The binder covered a patch of Acinetobacter baumannii ribose-5-phosphate isomerase A where strands and loops presented hydrophobic side chains among charged ones, with short stretches of helix alongside. All structures and effects on binding described here were computed, and none was measured.

Target sequence: MSLYATQDEKKQAAAKAALKHLPKGGILGVGTGSTVNFLIDLLPELQLEAAVASSQATADRLKKLGIEVVDMNHVVSLDAYVDGADEIDRHMHMIKGGGAALTREKIVASIAKKFVCIVDDSKWVDQLGRDFPLPVEVIPMARSAVARKLVSLGGDPVYREGVVTDNGNVILDVFNLNILNAIDLEKTINNIPGVVTNGIFALNPATIAIVATNDGIEERTAQ

Starting minibinder, 89 residues: MKEELEYYLKKHRKYRKKVVSGEINDIEELRKAAREMKKELDPLSVPADTEDEAYLQRRLLAKMFRARLEVKNVLKEKRKEAGGPDEDD

Co-folded model of the target and the binder:
Amino acid sequence: MSLYATQDEKKQAAAKAALKHLPKGGILGVGTGSTVNFLIDLLPELQLEAAVASSQATADRLKKLGIEVVDMNHVVSLDAYVDGADEIDRHMHMIKGGGAALTREKIVASIAKKFVCIVDDSKWVDQLGRDFPLPVEVIPMARSAVARKLVSLGGDPVYREGVVTDNGNVILDVFNLNILNAIDLEKTINNIPGVVTNGIFALNPATIAIVATNDGIEERTAQ
Amino acid sequence: MKEELEYYLKKHRKYRKKVVSGEINDIEELRKAAREMKKELDPLSVPADTEDEAYLQRRLLAKMFRARLEVKNVLKEKRKEAGGPDEDD
């Protein structure tokens, strides 16, 4: 029997449990997605000086709550970045980018001292990329060339029709990619000309995962 | 759209079972199956209305792409046994 009636209740519980891991005051890096939106609604409790947003959607939501959103170019470092994931494993490696915000999410996370990942347990996996495709952000002129390279790596790339990222780029969703060494594959795909970034978050993994399970909240770290 | 995705997921899983069990083992039949599965997948990659719907759509598509991959793997092994070229569609 689940402690939570819905996945939204799990997302809300994970968001609430994450607050104690976030700074009180200061500047917080804020991710994008439905789980993060539950967290954003709670952020006034932290009395933040400001936030750095991972998307225009997140920036707009923060502004509506009266939280100042600052230009990342004016910030040296962040005490924390908080975000969800499409998948996360025991190494704290993640797939992100189902919402097409992966590039700015990775950029903001790169200057944070810790990454607090908030998920419901449906996102916990033994191996990345088996149950969710790998998003890859691509400069539009390179779409076909990048797709062919992704095929050569063993994937089945599919153009995400109707989506343009905040950066003006397109997304390829790569199915059936066998992600055995996430760090190496993150580097390999990022090195393809025309790739802006990809959805593997292994070079800068989560510091801690707040996982809402049927039995309550679990806090997990890399094994 | 969710009903259409679930329909094709059930169809692809059923076909995959027949291939894995050996009920379907002919090279030409396997080739036709893999092509038909792809034709059915292509129109299912459409924009979703919400992020949560897009997430679920991507998960369902991942299952269907995996089922097709298993059919392609059986085809590849059958072609090797027959001494044919190692080709993907």

The binder met this surface mainly through its third helix. Each design below was built on, and compared with, the reference: the best design so far, initially the starting sequence.

## Design 1: K14->A and R58->Q

This pair was predicted to be neutral, and the reference stayed. In helix 3, R58 had formed a salt bridge with target D173 but sat near the like charge of target R160. Glutamine hydrogen-bonded to D173 instead and still rested against target F132 and P133, perhaps giving up an attraction and a repulsion together. Position 14, in helix 1, made no lasting contact.

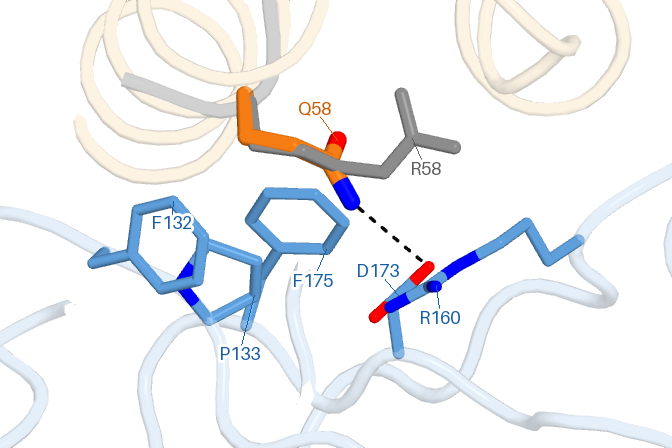
R58->Q, with the old side chain gray, the new one orange, and target F132, P133, R160 and D173 blue. These views use one predicted model apiece and draw its polar contacts as dashes; only those that persist from model to model count as bonds in the text.

## Design 2: D42->L and R58->Q

Predicted affinity rose slightly, and this became the reference. Q58 behaved as before. In helix 2, D42 had lacked a steady partner, whereas leucine settled against target V158. That hydrophobic pairing may explain the gain, though it was not tested alone.

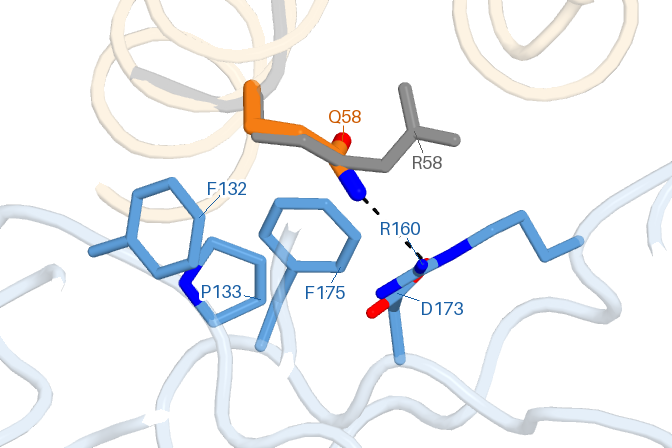
R58->Q beside target F132, P133, R160 and D173.

## Design 3: Y55->N and F65->I

These helix 3 substitutions were predicted to be very harmful. Y55 had lain against target D86, K123 and F132, and F65 against target D156, V158 and F175. Without the two rings, the binder could not be placed reliably. Lost packing is a plausible cause, but neither change can be singled out.

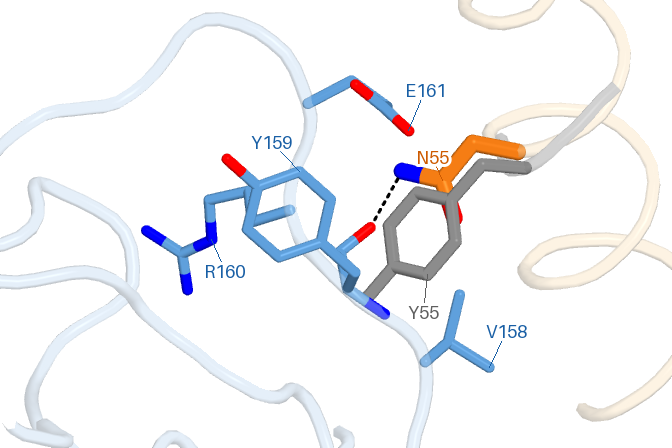
Y55->N, with the old binder laid onto the new pose, near target V158, Y159, R160 and E161.

## Design 4: K17->D and G84->L

The pair was predicted to be beneficial, and both substitutions were carried forward. Neither position 17 in helix 1 nor position 84 in a loop steadily touched the target, before or after. Binder R66 gained a backbone hydrogen bond to target N176, but the contacts offer no clear explanation.

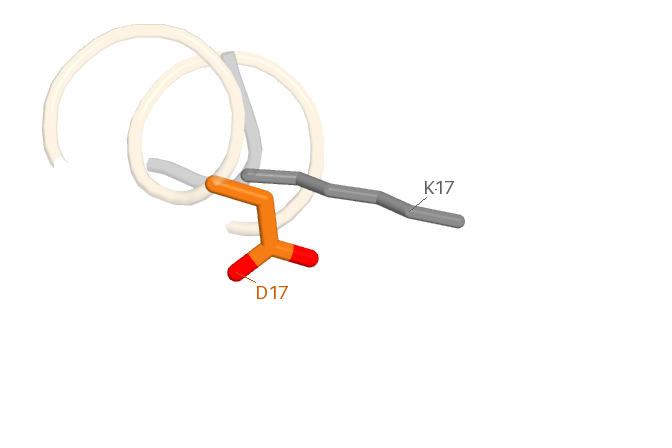
K17->D, with no target residue close enough to draw.

## Design 5: L41->I and K76->R

Predicted affinity rose, making this the new reference. Positions 41 (helix 2) and 76 (helix 3) remained without steady target partners. Elsewhere, binder L42 renewed its contact with target V158 and binder E51 hydrogen-bonded to target S34, while R66 lost its new backbone bond. The effect may have been indirect, through a small adjustment of the helices.

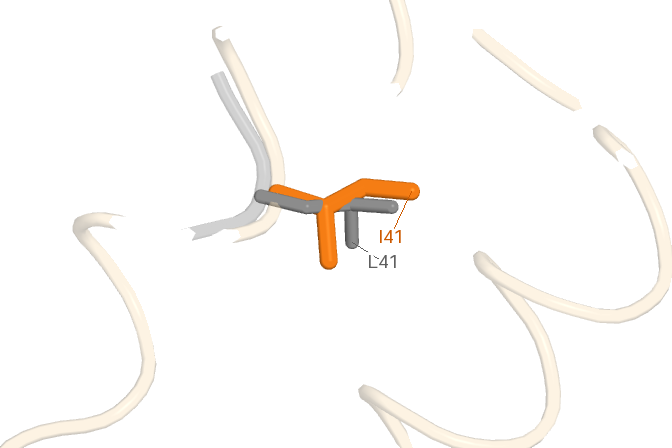
L41->I, with no target residue near enough to show.

## Design 6: Q58->L and K63->R

These changes were predicted to be harmless, but were not kept. Leucine preserved the packing against target F132 and P133 while losing the hydrogen bond to target D173. Further along helix 3, R63 turned a glancing contact with target D131 into a salt bridge. The effects may have cancelled, or both been small.

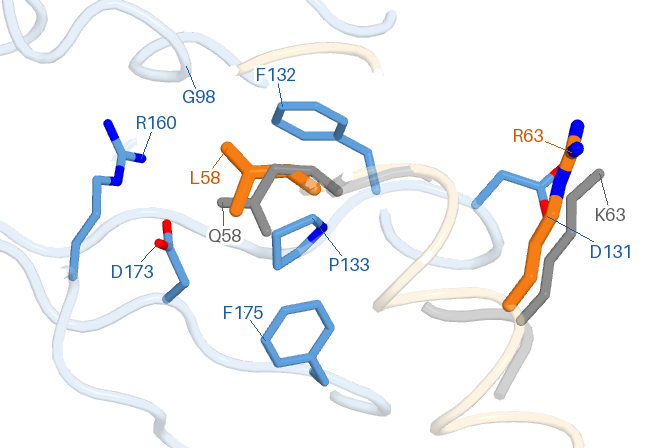
Q58->L and K63->R near target D131, F132, P133 and D173.

## Design 7: R59->Y and L69->Q

Predicted affinity fell with this helix 3 pair. R59 had only grazed target S122, D131 and F132, whereas tyrosine leaned on D131. Q69 met target N176 as leucine had. Removing a positive charge near an aspartate may have cost something, but the contacts do not settle the cause.

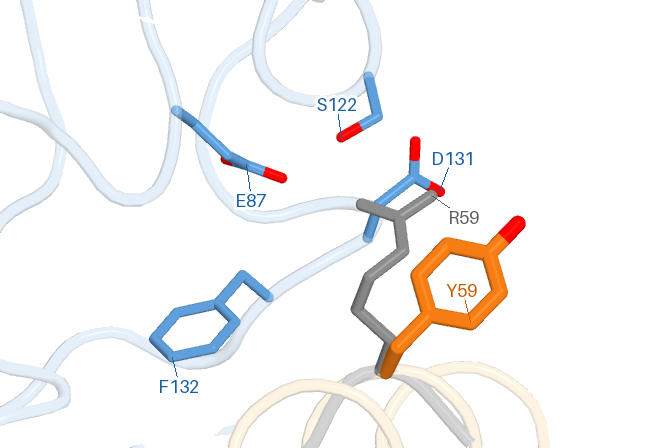
R59->Y near target E87, S122, D131 and F132.

## Design 8: E51->L and R68->H

This combination was predicted to be strongly deleterious. Early in helix 3, E51 had hydrogen-bonded to target S34, which a leucine side chain cannot do, and L51 merely brushed target G98 and G99. H68 lost arginine's faint contact with target D156. The salt bridge from binder D52 to target K11 also vanished as new contacts appeared elsewhere, suggesting that the binder had shifted.

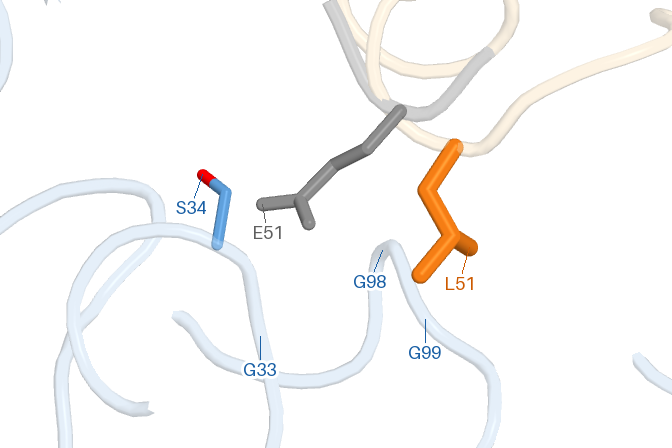
E51->L near target G33, S34, G98 and G99.

## Design 9: S21->N and Q58->K

Predicted affinity held about level, leaving the reference unchanged. Lysine lost the hydrogen bond to target D173 and approached the positive target R160, yet still lay along target F132 and P133. Binder R66 also lost its salt bridge to target D131. Position 21, in helix 1, stayed out of the interface.

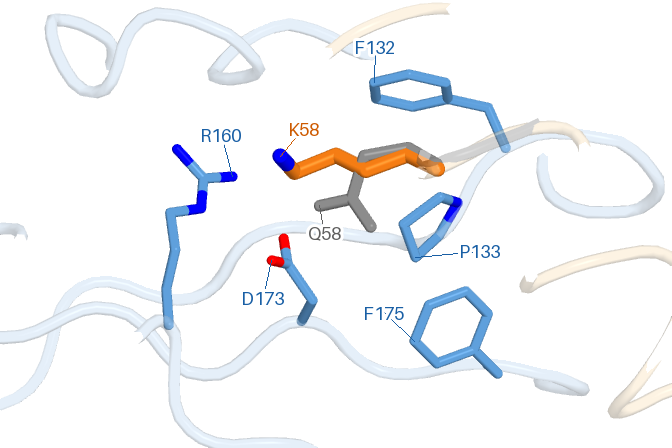
Q58->K beside target F132, P133, R160 and D173.

## Design 10: D49->E and R59->K

These substitutions were predicted to be neutral and were not retained. Both preserved charge. Loop position 49 still had no steady partner, and K59 skimmed the same target residues as arginine. Binder A62 lost contact with target D131 at no evident cost.

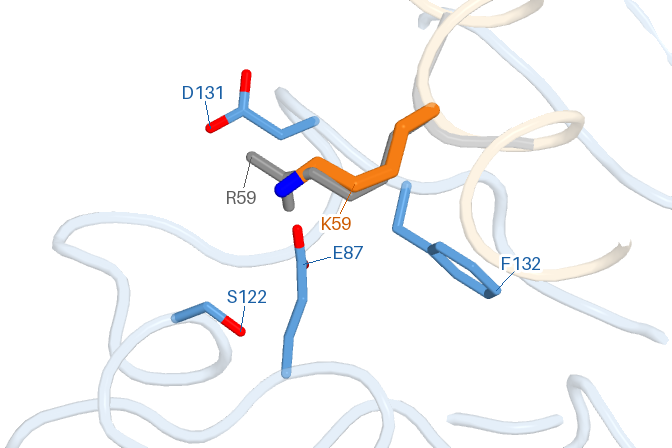
R59->K near target E87, S122, D131 and F132.

## Design 11: R66->T and L69->H

Predicted affinity fell sharply. From helix 3, R66 had hydrogen-bonded to the backbone of target R130 and formed a salt bridge with target D131. The short, uncharged threonine did neither. H69 added a hydrogen bond to target N176, while binder F65 lost its backbone bond to that residue. Losing arginine's reach probably mattered, although H69 may have contributed.

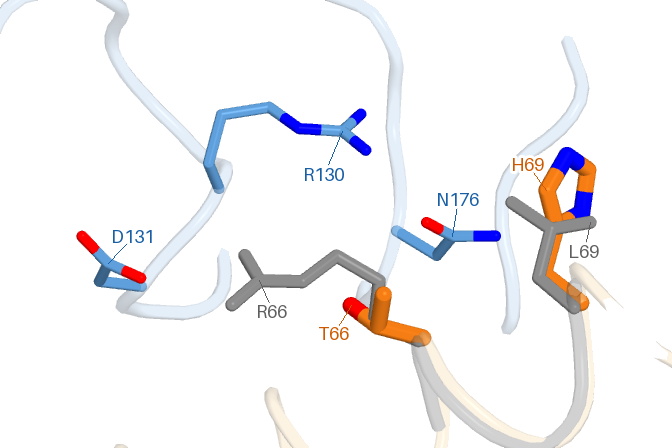
R66->T and L69->H beside target R130, D131 and N176.

## Design 12: E51->L and Q58->E

Together these were predicted to be very harmful. The binder's placement was too uncertain to read new contacts. Leucine again removed the group that had bonded to target S34, and glutamate put a negative charge at a position that had faced target D173. Either could have hurt, though the parallel with design 8 casts suspicion on E51->L.

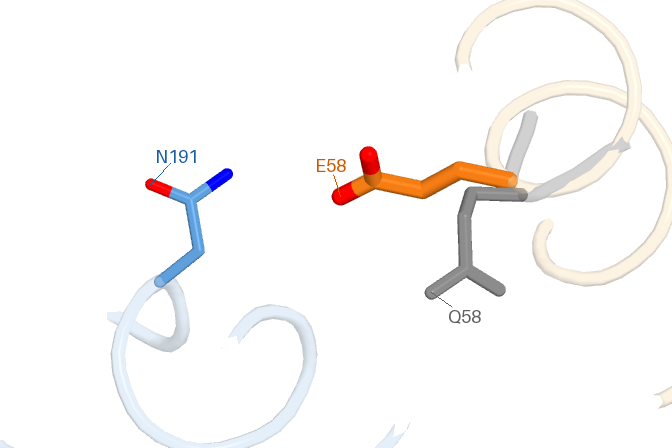
Q58->E, with the old binder laid onto the new pose, near target N191.

## Design 13: D49->K and Q58->K

This design was predicted to be neutral and was set aside. Reversing the charge at loop position 49 created no contact. K58 again lay against target F132, P133 and R160, suggesting that glutamine's hydrogen bond to target D173 was dispensable.

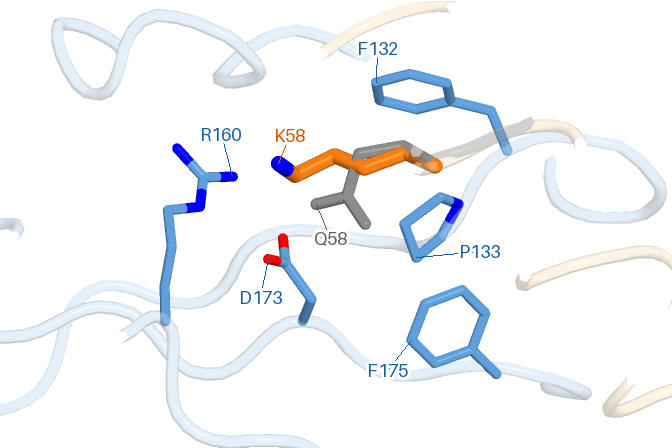
Q58->K with target F132, P133, R160 and D173.

## Design 14: A33->G and Q58->F

Predicted affinity was essentially unchanged, so the reference stood. Phenylalanine spread across target F132, P133, R160 and D173, trading a hydrogen bond for broader packing. Position 33, in helix 2, had no steady target contact. A new salt bridge from binder K72 to target D156 brought no net gain.

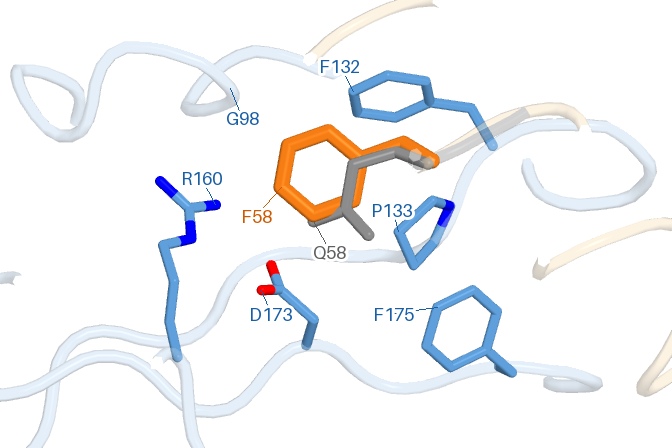
Q58->F beside target F132, P133, R160 and D173.

## Design 15: Q58->V and R66->H

The pair was predicted to be deleterious. Valine kept contact with target F132 and P133, though not D173. Histidine lost arginine's hold on target R130 and D131 and only grazed target N176. Given the tolerance seen at position 58, R66->H seems the likelier cause.

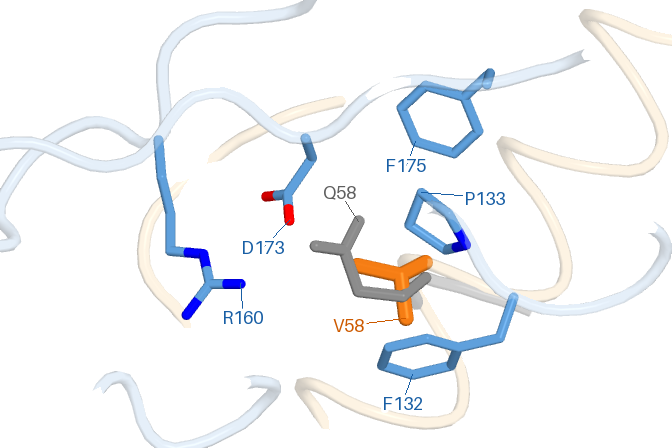
Q58->V near target F132, P133, R160 and D173.

## Design 16: P47->K and F65->Y

Here predicted affinity fell. The loop proline had rested on target E161, which lysine scarcely reached. Y65 retained contact with target V158 and F175 but lost D156, and binder L42 parted from V158. A looser loop or a poorly accommodated hydroxyl could be responsible.

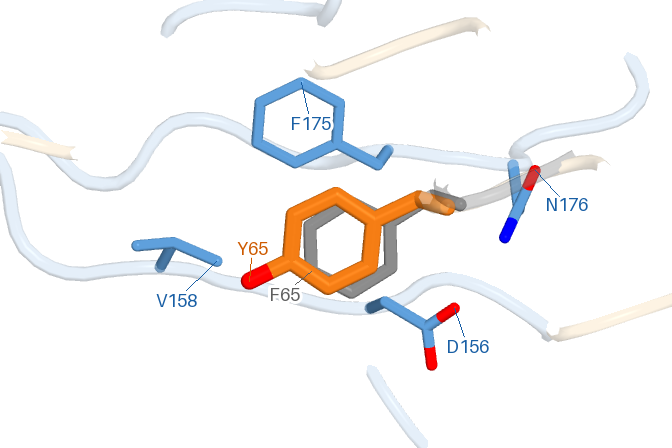
F65->Y beside target D156, V158, F175 and N176.

## Design 17: Y55->R and Q58->F

These substitutions were predicted to be harmless, without displacing the reference. R55 kept tyrosine's contact with target K123, despite their like charges, and hydrogen-bonded to the backbones of target D86 and S122. Those bonds may have compensated for the missing ring. F58 again covered target F132 and P133.

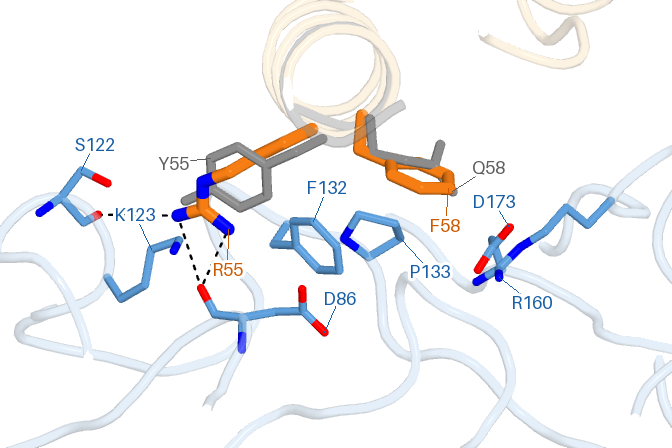
Y55->R and Q58->F near target D86, S122, K123, F132 and P133.

## Design 18: F65->L and R66->H

This pair was predicted to be harmful. Leucine still touched target F175 but no longer spanned to D156 and V158, and histidine again gave up the bonds to target R130 and D131. Because design 15 shared R66->H and also declined, the cost of F65->L itself is uncertain.

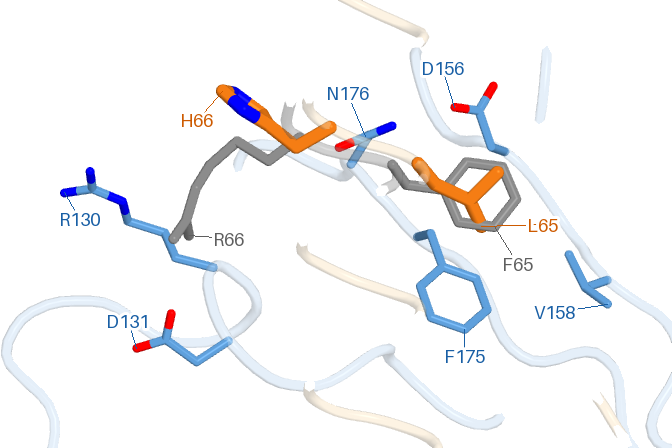
F65->L and R66->H near target R130, D131, V158 and F175.

## The overall best and what the predictions favor

Design 5 was the best, with predicted affinity far above the start and a confidently modelled interface. It carried K17->D, L41->I, D42->L, R58->Q, K76->R and G84->L.

Final sequence: MKEELEYYLKKHRKYRDKVVSGEINDIEELRKAAREMKKEILPLSVPADTEDEAYLQQRLLAKMFRARLEVKNVLREKRKEAGLPDEDD

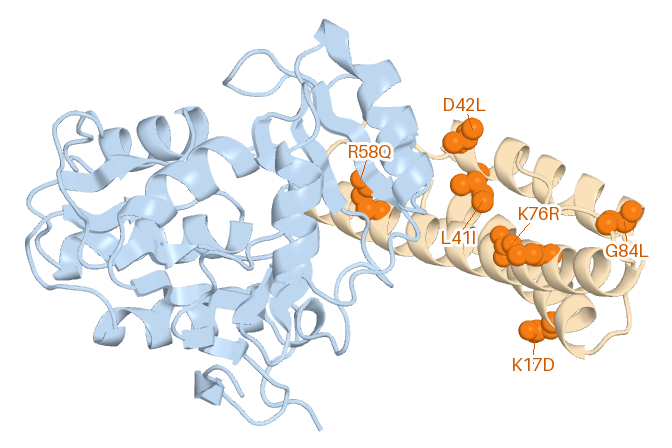
The final complex, with the target pale blue, the binder pale orange, and side chains that differ from the start as orange spheres.

The predictions favor a binder whose third helix combines a hydrophobic center with polar anchors. At the center, phenylalanine at 65 covers target V158 and F175, supported by L61, A62 and, from helix 2, L42. The anchors are glutamate at 51 for target S34, aspartate at 52 (never varied) for target K11, and arginine at 66 for target R130 and D131. Position 55 appears to suit a large side chain, tyrosine or arginine, while 58 accepts varied residues able to lie against target F132 and P133. The four retained substitutions outside the interface are also favored, for reasons that remain unclear.

Because substitutions came in pairs, the cautions are inferences. The predictions argue most consistently against leucine at 51 and shorter side chains at 66. They also disfavor removing both rings at 55 and 65, leave glutamate at 58 suspect, and give no support for replacing P47, F65 or L69.